The starting design is an antibody Fv modelled against a methylated-DNA-[protein]-cysteine S-methyltransferase DNA binding domain-containing protein from Gammaproteobacteria. Every structure and outcome here comes from computer prediction, not from an assay.

Target sequence: MDIEKETLIYTVIAGIPAGKVASYGQVATLAGFPQNSRLVGRLLKIMPSDSVIPWHRVVNSQGKIAFPVGSNKYQEQRQKLLFEGVLFKNDKVNMRECRWQ

Starting design, numbered sequentially along each chain: VH: EVQLVESGGGVVQPGGSLRLSCAVSGFTSILPLDHWVRQAPGKGLDWVSLILSYVNKTYYADSVKGRFTISRDSSKNSLYLQMNSLRTEDTALYYCAKGDLNGRNPRRLGLEIWGQGTMVTVSS VL: DIQMTQSPSSLSASVGDRVTITCRASQSIGSSLNWYQQKPGKAPKLLIYVASKLQSGVPSRFSGSGSGTDFTLTISSLQPEDFATYYCQQVKSSPITFGPGTKVDIK

A model of the two together, with the target as the first chain:
């Protein structure tokens, strides 16, 4: 694992404000690695369980949560976003209002 | 202004243990990227360890793996290095150092802020 | 592990000279290289990051270039305060490694 990419990607994610979301591609681009959006997803999957970074603020480019609808992880992410004031229309985040930057 | 102050150095015998501390003052970053770097007397810089504290990911030089543990206590705004099974080749001035994590220009693991160092001497 | 070498190990120069220090990585690190200056009794100071970007507060006489395996730090007109030891550092992969240093002395 490339320590530079890993460190920078986690750093970008940690900076996403409450009430905002970023796509996997946006995180990769802000970290300086626009070709590495899949790495963002993998790093979130393998991060330690005691991590406090706001993983829930990362969604896909359409504003959808990547976990299956009805899964425990889907519900956890949705509830964390709702608590922070993120707006949904059905299963999609309102990206016009809630996209970071 | 951010300042780093190391402490906990001293003289120990081979096989001994020490715990180094690095107190951070002046500014608290939400994205702490913390390093330990050492320098043996008259020698070059030798990277020891890194913690990305938000995800609790740690990285170590091969020469210290299994013997040294980096940790951070956010409630005390302090970085630690627990050093066990010390060897004479661990003798060095130990610095803590931080990179710029303000998010505007998030490149790099460049070490912008350094402490004064704390001396560890391992001798019989 | 990525080994870093520096050349020369030391040099003597006069104020006003152009000084060139090289750093080589044992495998490609892209542009993931930093340069530091260290004066005796002091902590290192970051000069250059991402191979070529000047850290805030560093004089413009310092510059960096290179990518891949070969990198150069240049001081265009050496000043009295520039006599120090210079280290490169790769940050591409763990373990992070420094070069052995280049000492720049007054002639």
């Amino acid at each position: 694992m490339d320590i530079e990419k890993e460190t920078l990607i986690y750093t970008v994610i940690a900076g996403i404000p409450a009430g905002k979301v970023a796509s996997y591609g946006q995180v990769a681009t802000l970290a300086g690695f626009p070709q590495n959006s899949r790495l963002v997803g993998r790093l979130l999957k393998i991060m330690p369980s005691d991590s406090v970074i706001p993983w829930h603020r990362v969604v896909n480019s359409q504003g959808k949560i990547a976990f299956p609808v009805g899964s425990n992880k889907y519900q956890e992410q949705r509830q964390k976003l709702l608590f922070e004031g993120v707006l949904f229309k059905n299963d999609k985040v309102n990206m016009r209002e809630c996209r970071w930057q | 202004e951010v300042q780093l102050v190391e402490s906990g150095g001293g003289v120990v015998q081979p096989g001994g243990s020490l715990r180094l501390s690095c107190a951070v003052s002046g500014f608290t970053s939400i994205l702490p990227l913390d390093h330990w770097v050492r320098q043996a007397p008259g020698k070059g810089l030798d990277w020891v360890s890194l913690i990305l504290s938000y995800v609790n990911k740690t990285y170590y030089a091969d020469s210290v793996k299994g013997r040294f543990t980096i940790s951070r206590d956010s409630s005390k705004n302090s970085l630690y290095l627990q050093m066990n099974s010390l060897r004479t080749e661990d003798t060095a001035l130990y610095y803590c150092a931080k990179g710029d994590l303000n998010g505007r220009n998030p490149r790099r693991l460049g070490l912008e802020i350094w402490g004064q160092g704390t001396m560890v001497t391992v001798s019989s | 592990d990525i080994q870093m070498t520096q050349s020369p190990s030391s040099l003597s120069a006069s104020v006003g000279d152009r000084v060139t220090i090289t750093c080589r990585a044992s495998q490609s690190i892209g542009s993931s290289l930093n340069w530091y200056q260290q004066k005796p009794g002091k902590a290192p100071k970051l000069l250059i990051y991402v191979a070529s970007k000047l850290q805030s507060g560093v004089p413009s006489r310092f510059s960096g270039s290179g990518s891949g395996t070969d990198f150069t730090l240049t001081i265009s007109s050496l000043q009295p305060e520039d006599f120090a030891t210079y280290y490169c550092q790769q940050v591409k992969s763990s373990p992070i490694t420094f070069g052995p240093g280049t000492k720049v002395d007054i002639k």

The Fv sits on the target's N-terminal helix and a neighbouring loop. Heavy-chain CDR-H2 spans both, lying against Ile3, Thr7 and Tyr10, reaching Asp50 through Ile53, and engaging Glu6 with its Lys57 and Tyr59. Heavy-chain Leu33 and Leu109 also rest on Thr7. At the start of the helix, light-chain Ser32 hydrogen-bonds to target Glu4, and light-chain Lys92 forms a salt bridge with Asp2. Each mutant is compared with the incumbent, the best design so far.

What happens with heavy-chain Leu31→Ile and Arg107→Met plus light-chain Val91→Leu? Leu31 grazes target Ala14, Arg107 has no steady contact, and Val91 brushes Ile3 and Glu4.

The mutant underperforms in silico. It cannot be placed on the target with confidence, so there are no new contacts to explain the loss.

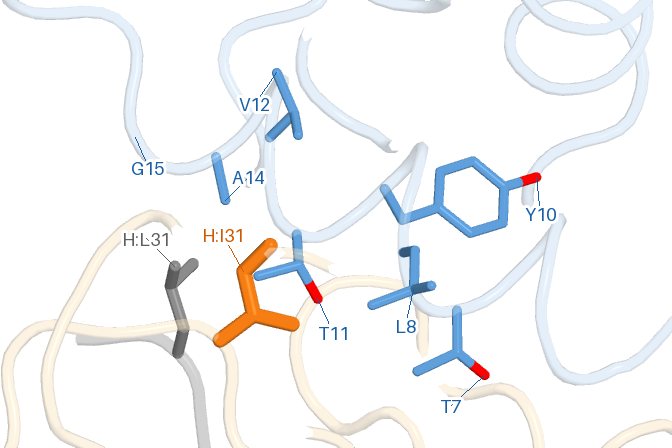
Heavy-chain Leu31→Ile overlaid on the earlier pose near target Thr11 and Ala14, with the old side chain gray, the new one orange and target residues blue. Throughout, dashed lines are the polar contacts of just the one model drawn; the text follows the consensus of the predictions, so the two can differ.

How do heavy-chain Ile30→Glu, Leu52→Met and Leu109→His fare? Ile30 just reaches target Ala14, Leu52 lies against Thr7 and Tyr10, and Leu109 rests on Thr7.

Together they are expected to help, and the mutant becomes the incumbent. Met52 keeps both partners, His109 packs against Ile3, and Glu30 grazes Val52. Heavy-chain Leu31 gains target Ile53 and heavy-chain Lys57 gains Ile46, while heavy-chain Leu50 leaves Ile3. The Fv may be settling better across helix and loop, though no single mutation can be credited.

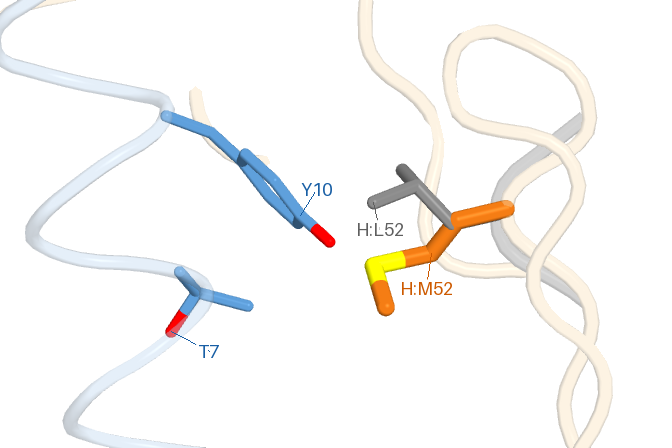
Heavy-chain Leu52→Met beside target Thr7 and Tyr10, with the old binder overlaid on the new pose.

What about heavy-chain Tyr54→Glu? The tyrosine packs against target Ile53 and hydrogen-bonds to Ser51 through its backbone.

This mutation is expected to hurt. Glu54 keeps those contacts and adds hydrogen bonds to Ser51 and the Val52 backbone, along with packing on Val52. Extra bonds need not be a gain: a carboxylate is costly to strip of water, and probably suits this partly hydrophobic loop less than a ring does.

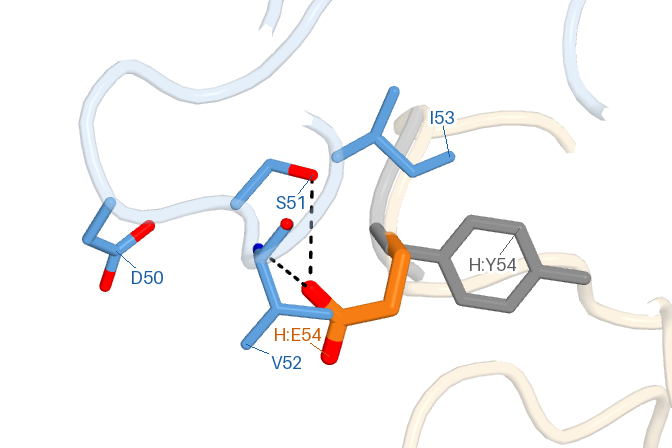
Heavy-chain Tyr54→Glu beside target Ser51, Val52 and Ile53.

Where does heavy-chain His109→Tyr lead? The histidine, in CDR-H3, sits against target Ile3.

In silico, the mutant underperforms. Tyr109 makes no steady contact with the target, which suggests that the longer side chain cannot settle where histidine fits.

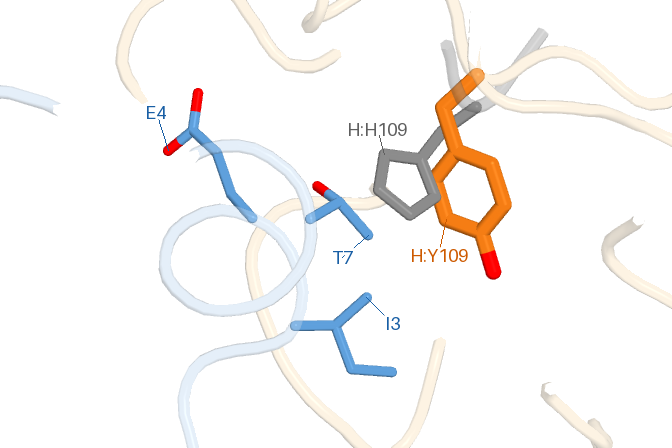
Heavy-chain His109→Tyr near target Ile3, Glu4 and Thr7.

What follows from heavy-chain Ser53→Gly and Tyr59→Met with light-chain Ser32→Ala? Ser53 skims target Pro48, Tyr59 covers Ile3 and hydrogen-bonds to Glu6, and Ser32 hydrogen-bonds to Glu4.

The combination is expected to hurt badly, and no reliable pose emerges. Neither methionine nor alanine has a hydroxyl to offer the helix's glutamates. That is a plausible cause, although the extra flexibility of glycine could also contribute.

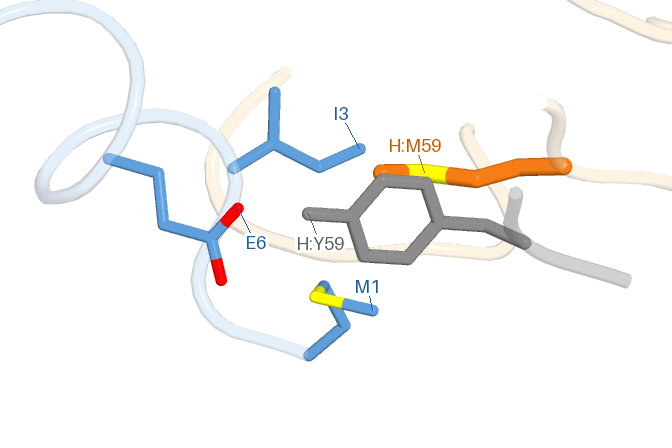
Heavy-chain Tyr59→Met near target Met1, Ile3 and Glu6.

What does heavy-chain Pro106→Tyr do? This CDR-H3 proline has no steady contact with the target.

The mutant outperforms the incumbent in silico and replaces it. Tyr106 makes no steady contact either, but heavy-chain Glu30 and Leu31 now pack against target Val52, and heavy-chain Arg108 forms a salt bridge with Glu4. The benefit is probably indirect, with the loop rearranging once proline no longer constrains its backbone.

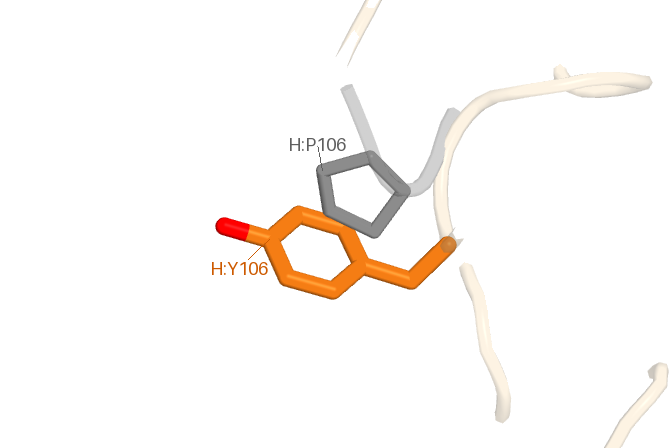
Heavy-chain Pro106→Tyr, with no target residue near enough to draw.

How does the light chain respond to Ser32→Phe, Lys92→Arg and Ser93→Gly? Ser32 hydrogen-bonds to target Glu4. Lys92 forms salt bridges with Asp2 and Glu4 and pairs its backbone with those of Ile3 and Glu4, while Ser93 lightly touches Met1 through Ile3.

This mutant underperforms by a wide margin in silico, and its placement is uncertain. Arginine keeps the charge but changes its geometry, phenylalanine cannot make serine's hydrogen bond, and glycine loosens the loop. Any of these could unsettle the hold on the acidic end of the helix.

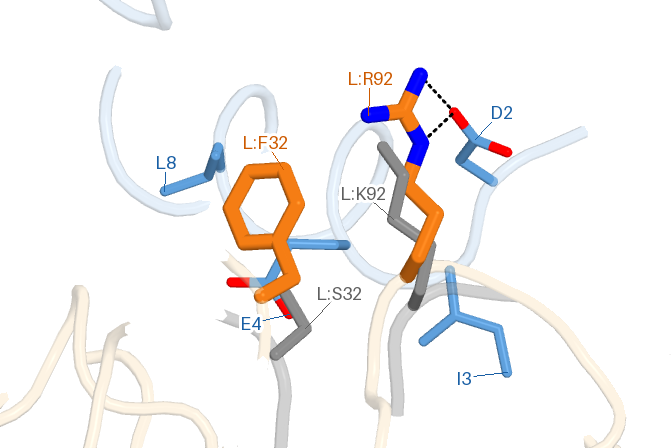
Light-chain Lys92→Arg and Ser32→Phe near target Asp2, Ile3 and Glu4.

What comes of heavy-chain Asp100→Glu, which adds one methylene? The aspartate makes no steady target contact.

The mutation is expected to hurt severely. Glu100 also stays off the target, and heavy-chain Asn56 loses a hydrogen bond to the backbone of target Ile46. The contacts hardly explain so large a drop; Asp100 may help to shape CDR-H3.

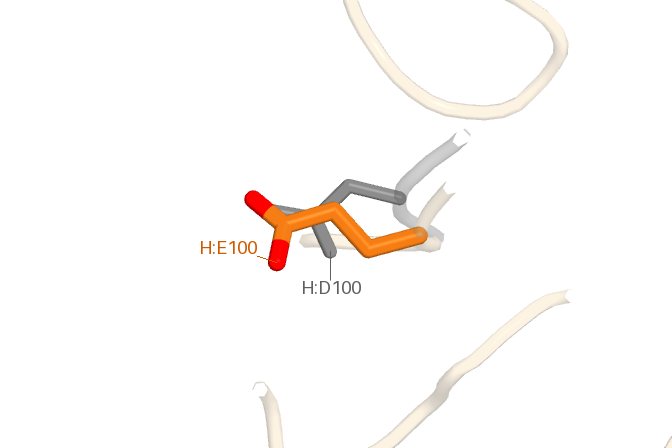
Heavy-chain Asp100→Glu, with no target residue within drawing range.

What is the effect of light-chain Val91→Gly, Ser93→Tyr and Ser94→Thr, all in CDR-L3? Val91 brushes target Ile3 and Glu4, Ser93 skims Met1 through Ile3, and Ser94 shares a backbone hydrogen bond with Met1.

These mutations are expected to help, and all are carried forward. Tyr93 lies against Met1 and Asp2, Thr94 keeps the backbone bond and adds packing on Ile3, and Gly91 remains marginal. Light-chain Lys92 also packs against Asp2, though heavy-chain Glu30 eases off Val52. Fuller coverage of the target's N-terminus is the likely reason for the shared gain.

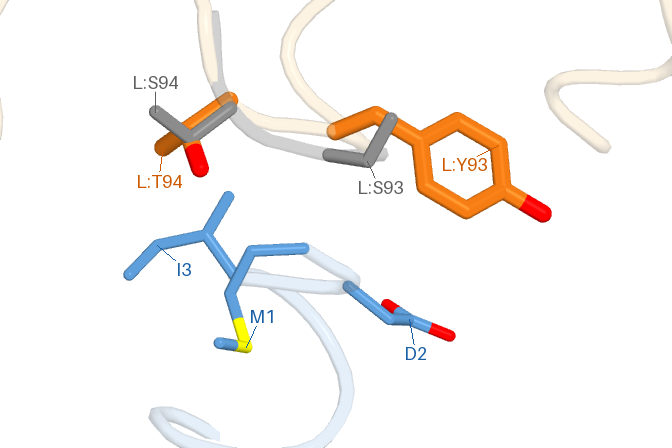
Light-chain Ser94→Thr and Ser93→Tyr beside target Met1, Asp2 and Ile3.

How do heavy-chain Tyr59→Leu and Leu101→Gly combine with light-chain Ser32→Lys? Tyr59 contacts target Ile3 and Glu6, Leu101 by now rests on Thr7 and Tyr10, and Ser32 bonds to Glu4.

In silico the mutant underperforms heavily, with no trustworthy pose. Lysine might seem a good partner for Glu4, but the set removes both hydroxyls and a hydrophobic side chain from the helix interface, so its own effect cannot be separated out.

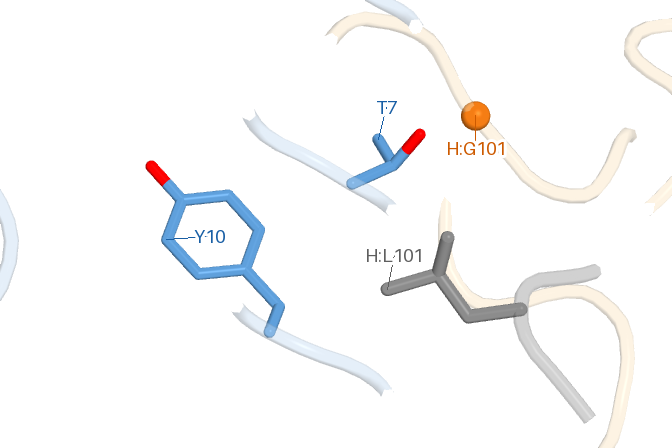
Heavy-chain Leu101→Gly overlaid on the earlier pose beside target Thr7 and Tyr10.

What happens with heavy-chain Arg108→Pro? In the current incumbent, this arginine no longer holds a steady target contact.

The predicted result is about level, and the incumbent stays. Pro108 makes no steady contact, and heavy-chain His109 loses a hydrogen bond it had acquired with target Thr7. Neither the arginine nor that bond appears essential.

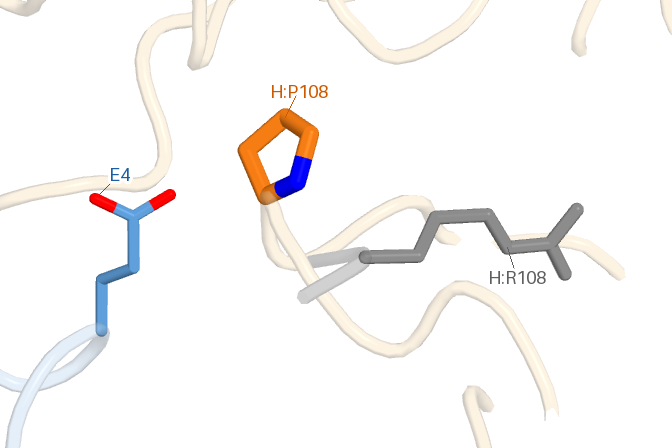
Heavy-chain Arg108→Pro near target Glu4, with the old binder overlaid on the new pose.

What about heavy-chain Glu30→Met and Arg107→Tyr with light-chain Tyr93→Ile? Glu30 grazes target Val52, Arg107 has no steady partner, and Tyr93 covers Met1 and Asp2.

They are expected to hurt considerably. Tyr107 packs against Glu4, Thr7 and Leu8, but Met30 and Ile93 make only glancing contact. Heavy-chain Met52 shifts from Thr7 to Ile3, and heavy-chain Leu101 loses Thr7 and Tyr10. The new contacts seem to come at the expense of more useful ones.

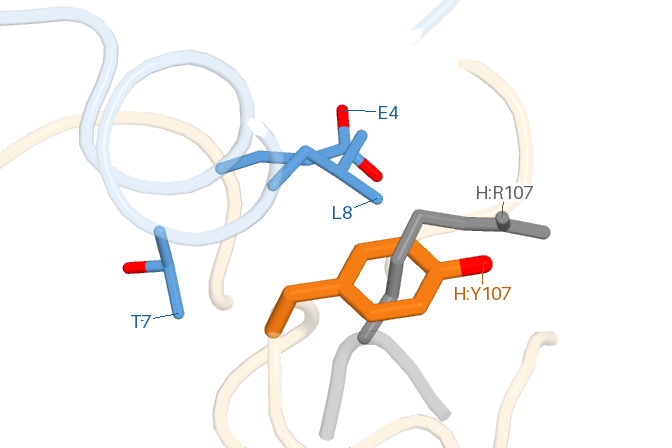
Heavy-chain Arg107→Tyr beside target Glu4, Thr7 and Leu8.

Where do heavy-chain Asn56→Tyr, Tyr59→Lys and His109→Thr lead? Asn56 bonds to the backbone of target Ile46 and rests on Pro48, Tyr59 contacts Ile3 and Glu6, and His109 packs against Ile3 and Thr7, hydrogen-bonding to the latter.

The mutant underperforms the incumbent in silico. Tyr56 keeps Pro48 but bonds to Asp50 instead of Ile46, Lys59 packs only on Met1, and Thr109 has no steady contact. With heavy-chain Met52 also leaving Thr7 and heavy-chain Leu101 leaving Tyr10, a looser fit along the helix is the probable cause.

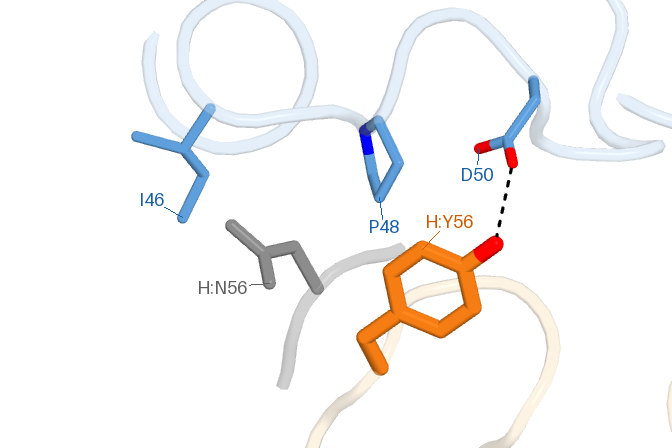
Heavy-chain Asn56→Tyr near target Ile46, Pro48 and Asp50.

What results from heavy-chain Asn56→Phe, Leu101→Ile and Arg107→Ser? Asn56 contacts target Ile46 and Pro48, Leu101 lies on Thr7 and Tyr10, and Arg107 has no steady contact.

This set is expected to hurt greatly. Phe56 keeps Pro48 without the hydrogen bond, neither Ile101 nor Ser107 holds the target, and heavy-chain Leu31 loses Ile53. Isoleucine branches closer to the backbone than leucine, so shape may matter at 101 as well as hydrophobicity, though the mutations are not separated.

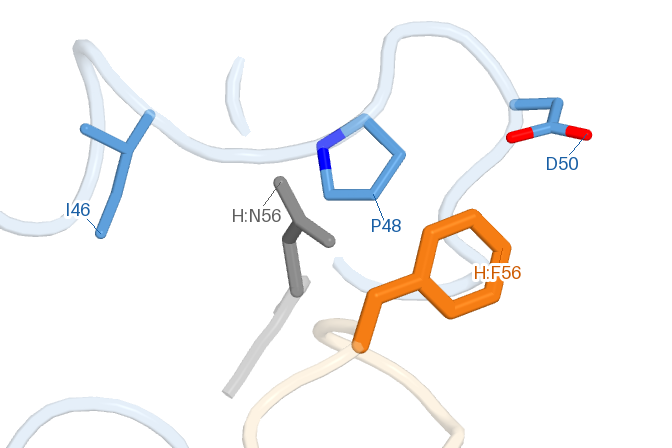
Heavy-chain Asn56→Phe near target Ile46, Pro48 and Asp50.

How do heavy-chain Tyr106→Arg and Arg107→Trp fare with light-chain Thr94→Leu? Tyr106 skims target Leu8, Arg107 has no steady partner, and Thr94 bonds to the Met1 backbone and packs on Ile3.

The mutant falls far behind in silico. Arg106 packs against Leu8, Trp107 grazes Thr7, and Leu94 keeps threonine's contacts while adding packing on Met1. Heavy-chain His109 loses its bond to Thr7, but that loss was tolerated earlier, so the contacts leave this result unexplained.

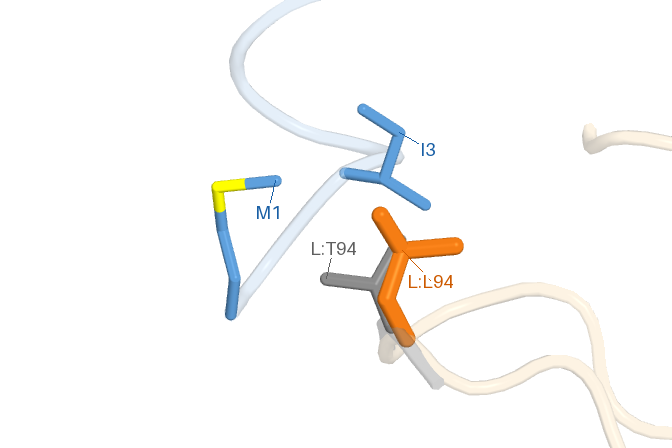
Light-chain Thr94→Leu beside target Met1 and Ile3.

What do heavy-chain Leu50→Phe and light-chain Gly91→Ala and Tyr93→Val do? Leu50 is back against target Ile3, Gly91 brushes Ile3 and Glu4, and Tyr93 covers Met1 and Asp2.

Together they are expected to hurt. Phe50 and Ala91 keep their predecessors' contacts, but Val93 reaches only Met1, and light-chain Lys92 stops packing on Asp2. Thinner coverage of Asp2 may outweigh small gains elsewhere, such as light-chain Ile96 reaching Ile3.

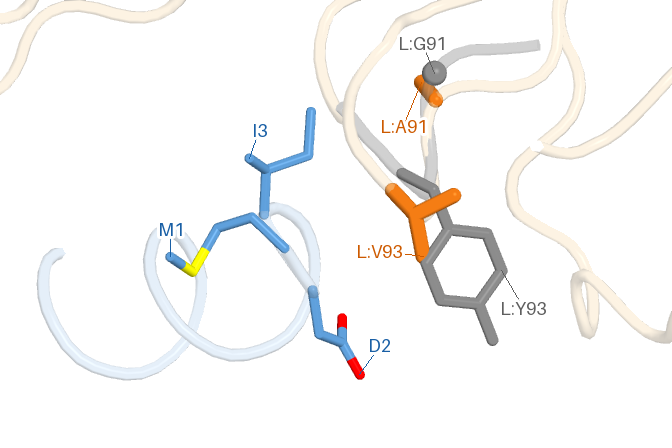
Light-chain Tyr93→Val and Gly91→Ala near target Met1, Asp2 and Ile3.

What happens when heavy-chain Glu30→Ile and His109→Leu, both reversions, accompany light-chain Tyr93→Ile? Glu30 grazes target Val52, His109 contacts Ile3 and Thr7, and Tyr93 lies over Met1 and Asp2.

This mutant underperforms in silico. Ile30 packs against Val52, but Leu109 holds only Ile3, and Ile93 merely skims the N-terminus. Heavy-chain Met52 loses Thr7 and light-chain Lys92 loses its packing on Asp2, suggesting that the gain at the loop does not repay the losses around the helix.

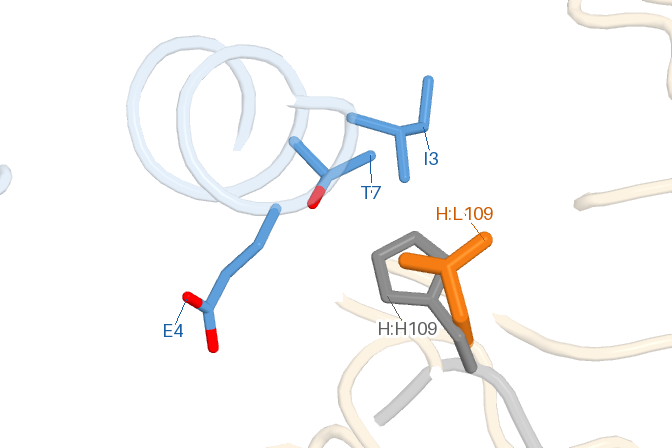
Heavy-chain His109→Leu near target Ile3, Glu4 and Thr7.

What is the effect of heavy-chain Leu101→Ser alone? The leucine packs against target Thr7 and Tyr10.

It is expected to hurt sharply. Ser101 makes no steady contact, heavy-chain Lys57 loses Ile46, and heavy-chain His109 loses its bond to Thr7. New packing elsewhere, on Ile3, Tyr10 and Thr11, does not compensate. A small polar side chain probably cannot cover this patch of helix, in keeping with the poor showing of the mutants carrying glycine or isoleucine here.

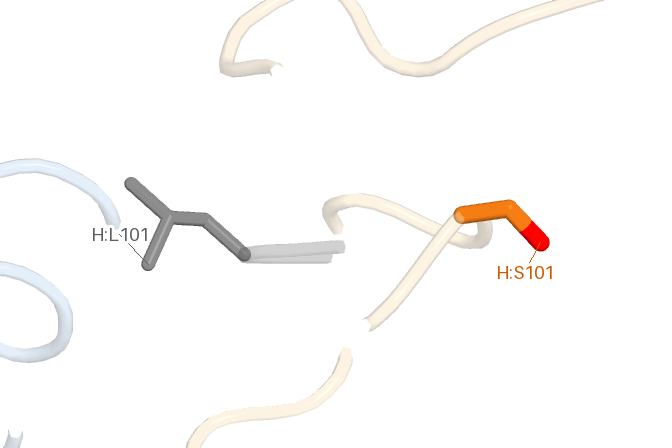
Heavy-chain Leu101→Ser, with the old binder overlaid on the new pose and no target residue close enough to draw.

The best design is the incumbent carrying heavy-chain Ile30→Glu, Leu52→Met, Pro106→Tyr and Leu109→His, with light-chain Val91→Gly, Ser93→Tyr and Ser94→Thr. It far outperforms the start in silico, and its predicted interface is moderately confident.

Final design: VH: EVQLVESGGGVVQPGGSLRLSCAVSGFTSELPLDHWVRQAPGKGLDWVSLIMSYVNKTYYADSVKGRFTISRDSSKNSLYLQMNSLRTEDTALYYCAKGDLNGRNYRRHGLEIWGQGTMVTVSS VL: DIQMTQSPSSLSASVGDRVTITCRASQSIGSSLNWYQQKPGKAPKLLIYVASKLQSGVPSRFSGSGSGTDFTLTISSLQPEDFATYYCQQGKYTPITFGPGTKVDIK

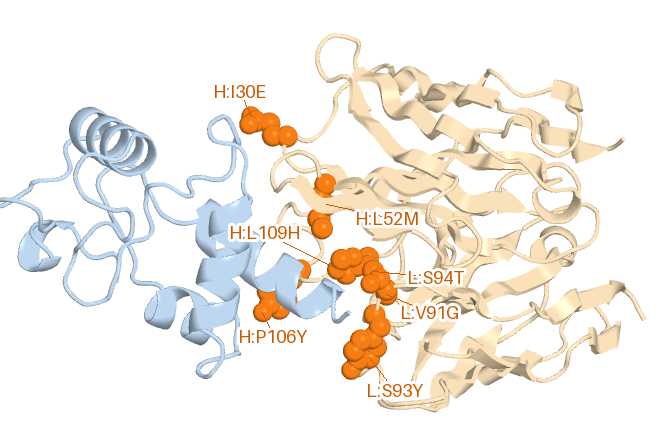
The whole final complex, with the target pale blue, the binder pale orange and side chains that differ from the start as orange spheres.

The predictions favor a binder that covers the target's N-terminal helix with well-fitted, mostly hydrophobic side chains: heavy-chain Leu101 and Met52 on Thr7 and Tyr10, and heavy-chain Leu50, Tyr59 and His109 around Ile3. The acidic residues there are met by hydroxyls and lysines, with heavy-chain Tyr59 and Lys57 at Glu6, light-chain Ser32 at Glu4, and light-chain Lys92 at Asp2 and Glu4. Light-chain Tyr93 and Thr94 cover the N-terminus with a ring and a backbone hydrogen bond. Around the neighbouring loop, the favored arrangement has heavy-chain Leu31 and Tyr54 against Ile53 and heavy-chain Asn56 bonded to the Ile46 backbone.

On the heavy chain, single mutations argue against glutamate at 54 or 100, serine at 101 and tyrosine at 109, and for tyrosine over proline at 106. More tentatively, since they change only in combination, the predictions disfavor replacing heavy-chain Asn56, Tyr59 or Arg107, or light-chain Ser32 or Tyr93. Above all, they discourage gaining new contacts at the cost of the packing on Thr7 and Tyr10.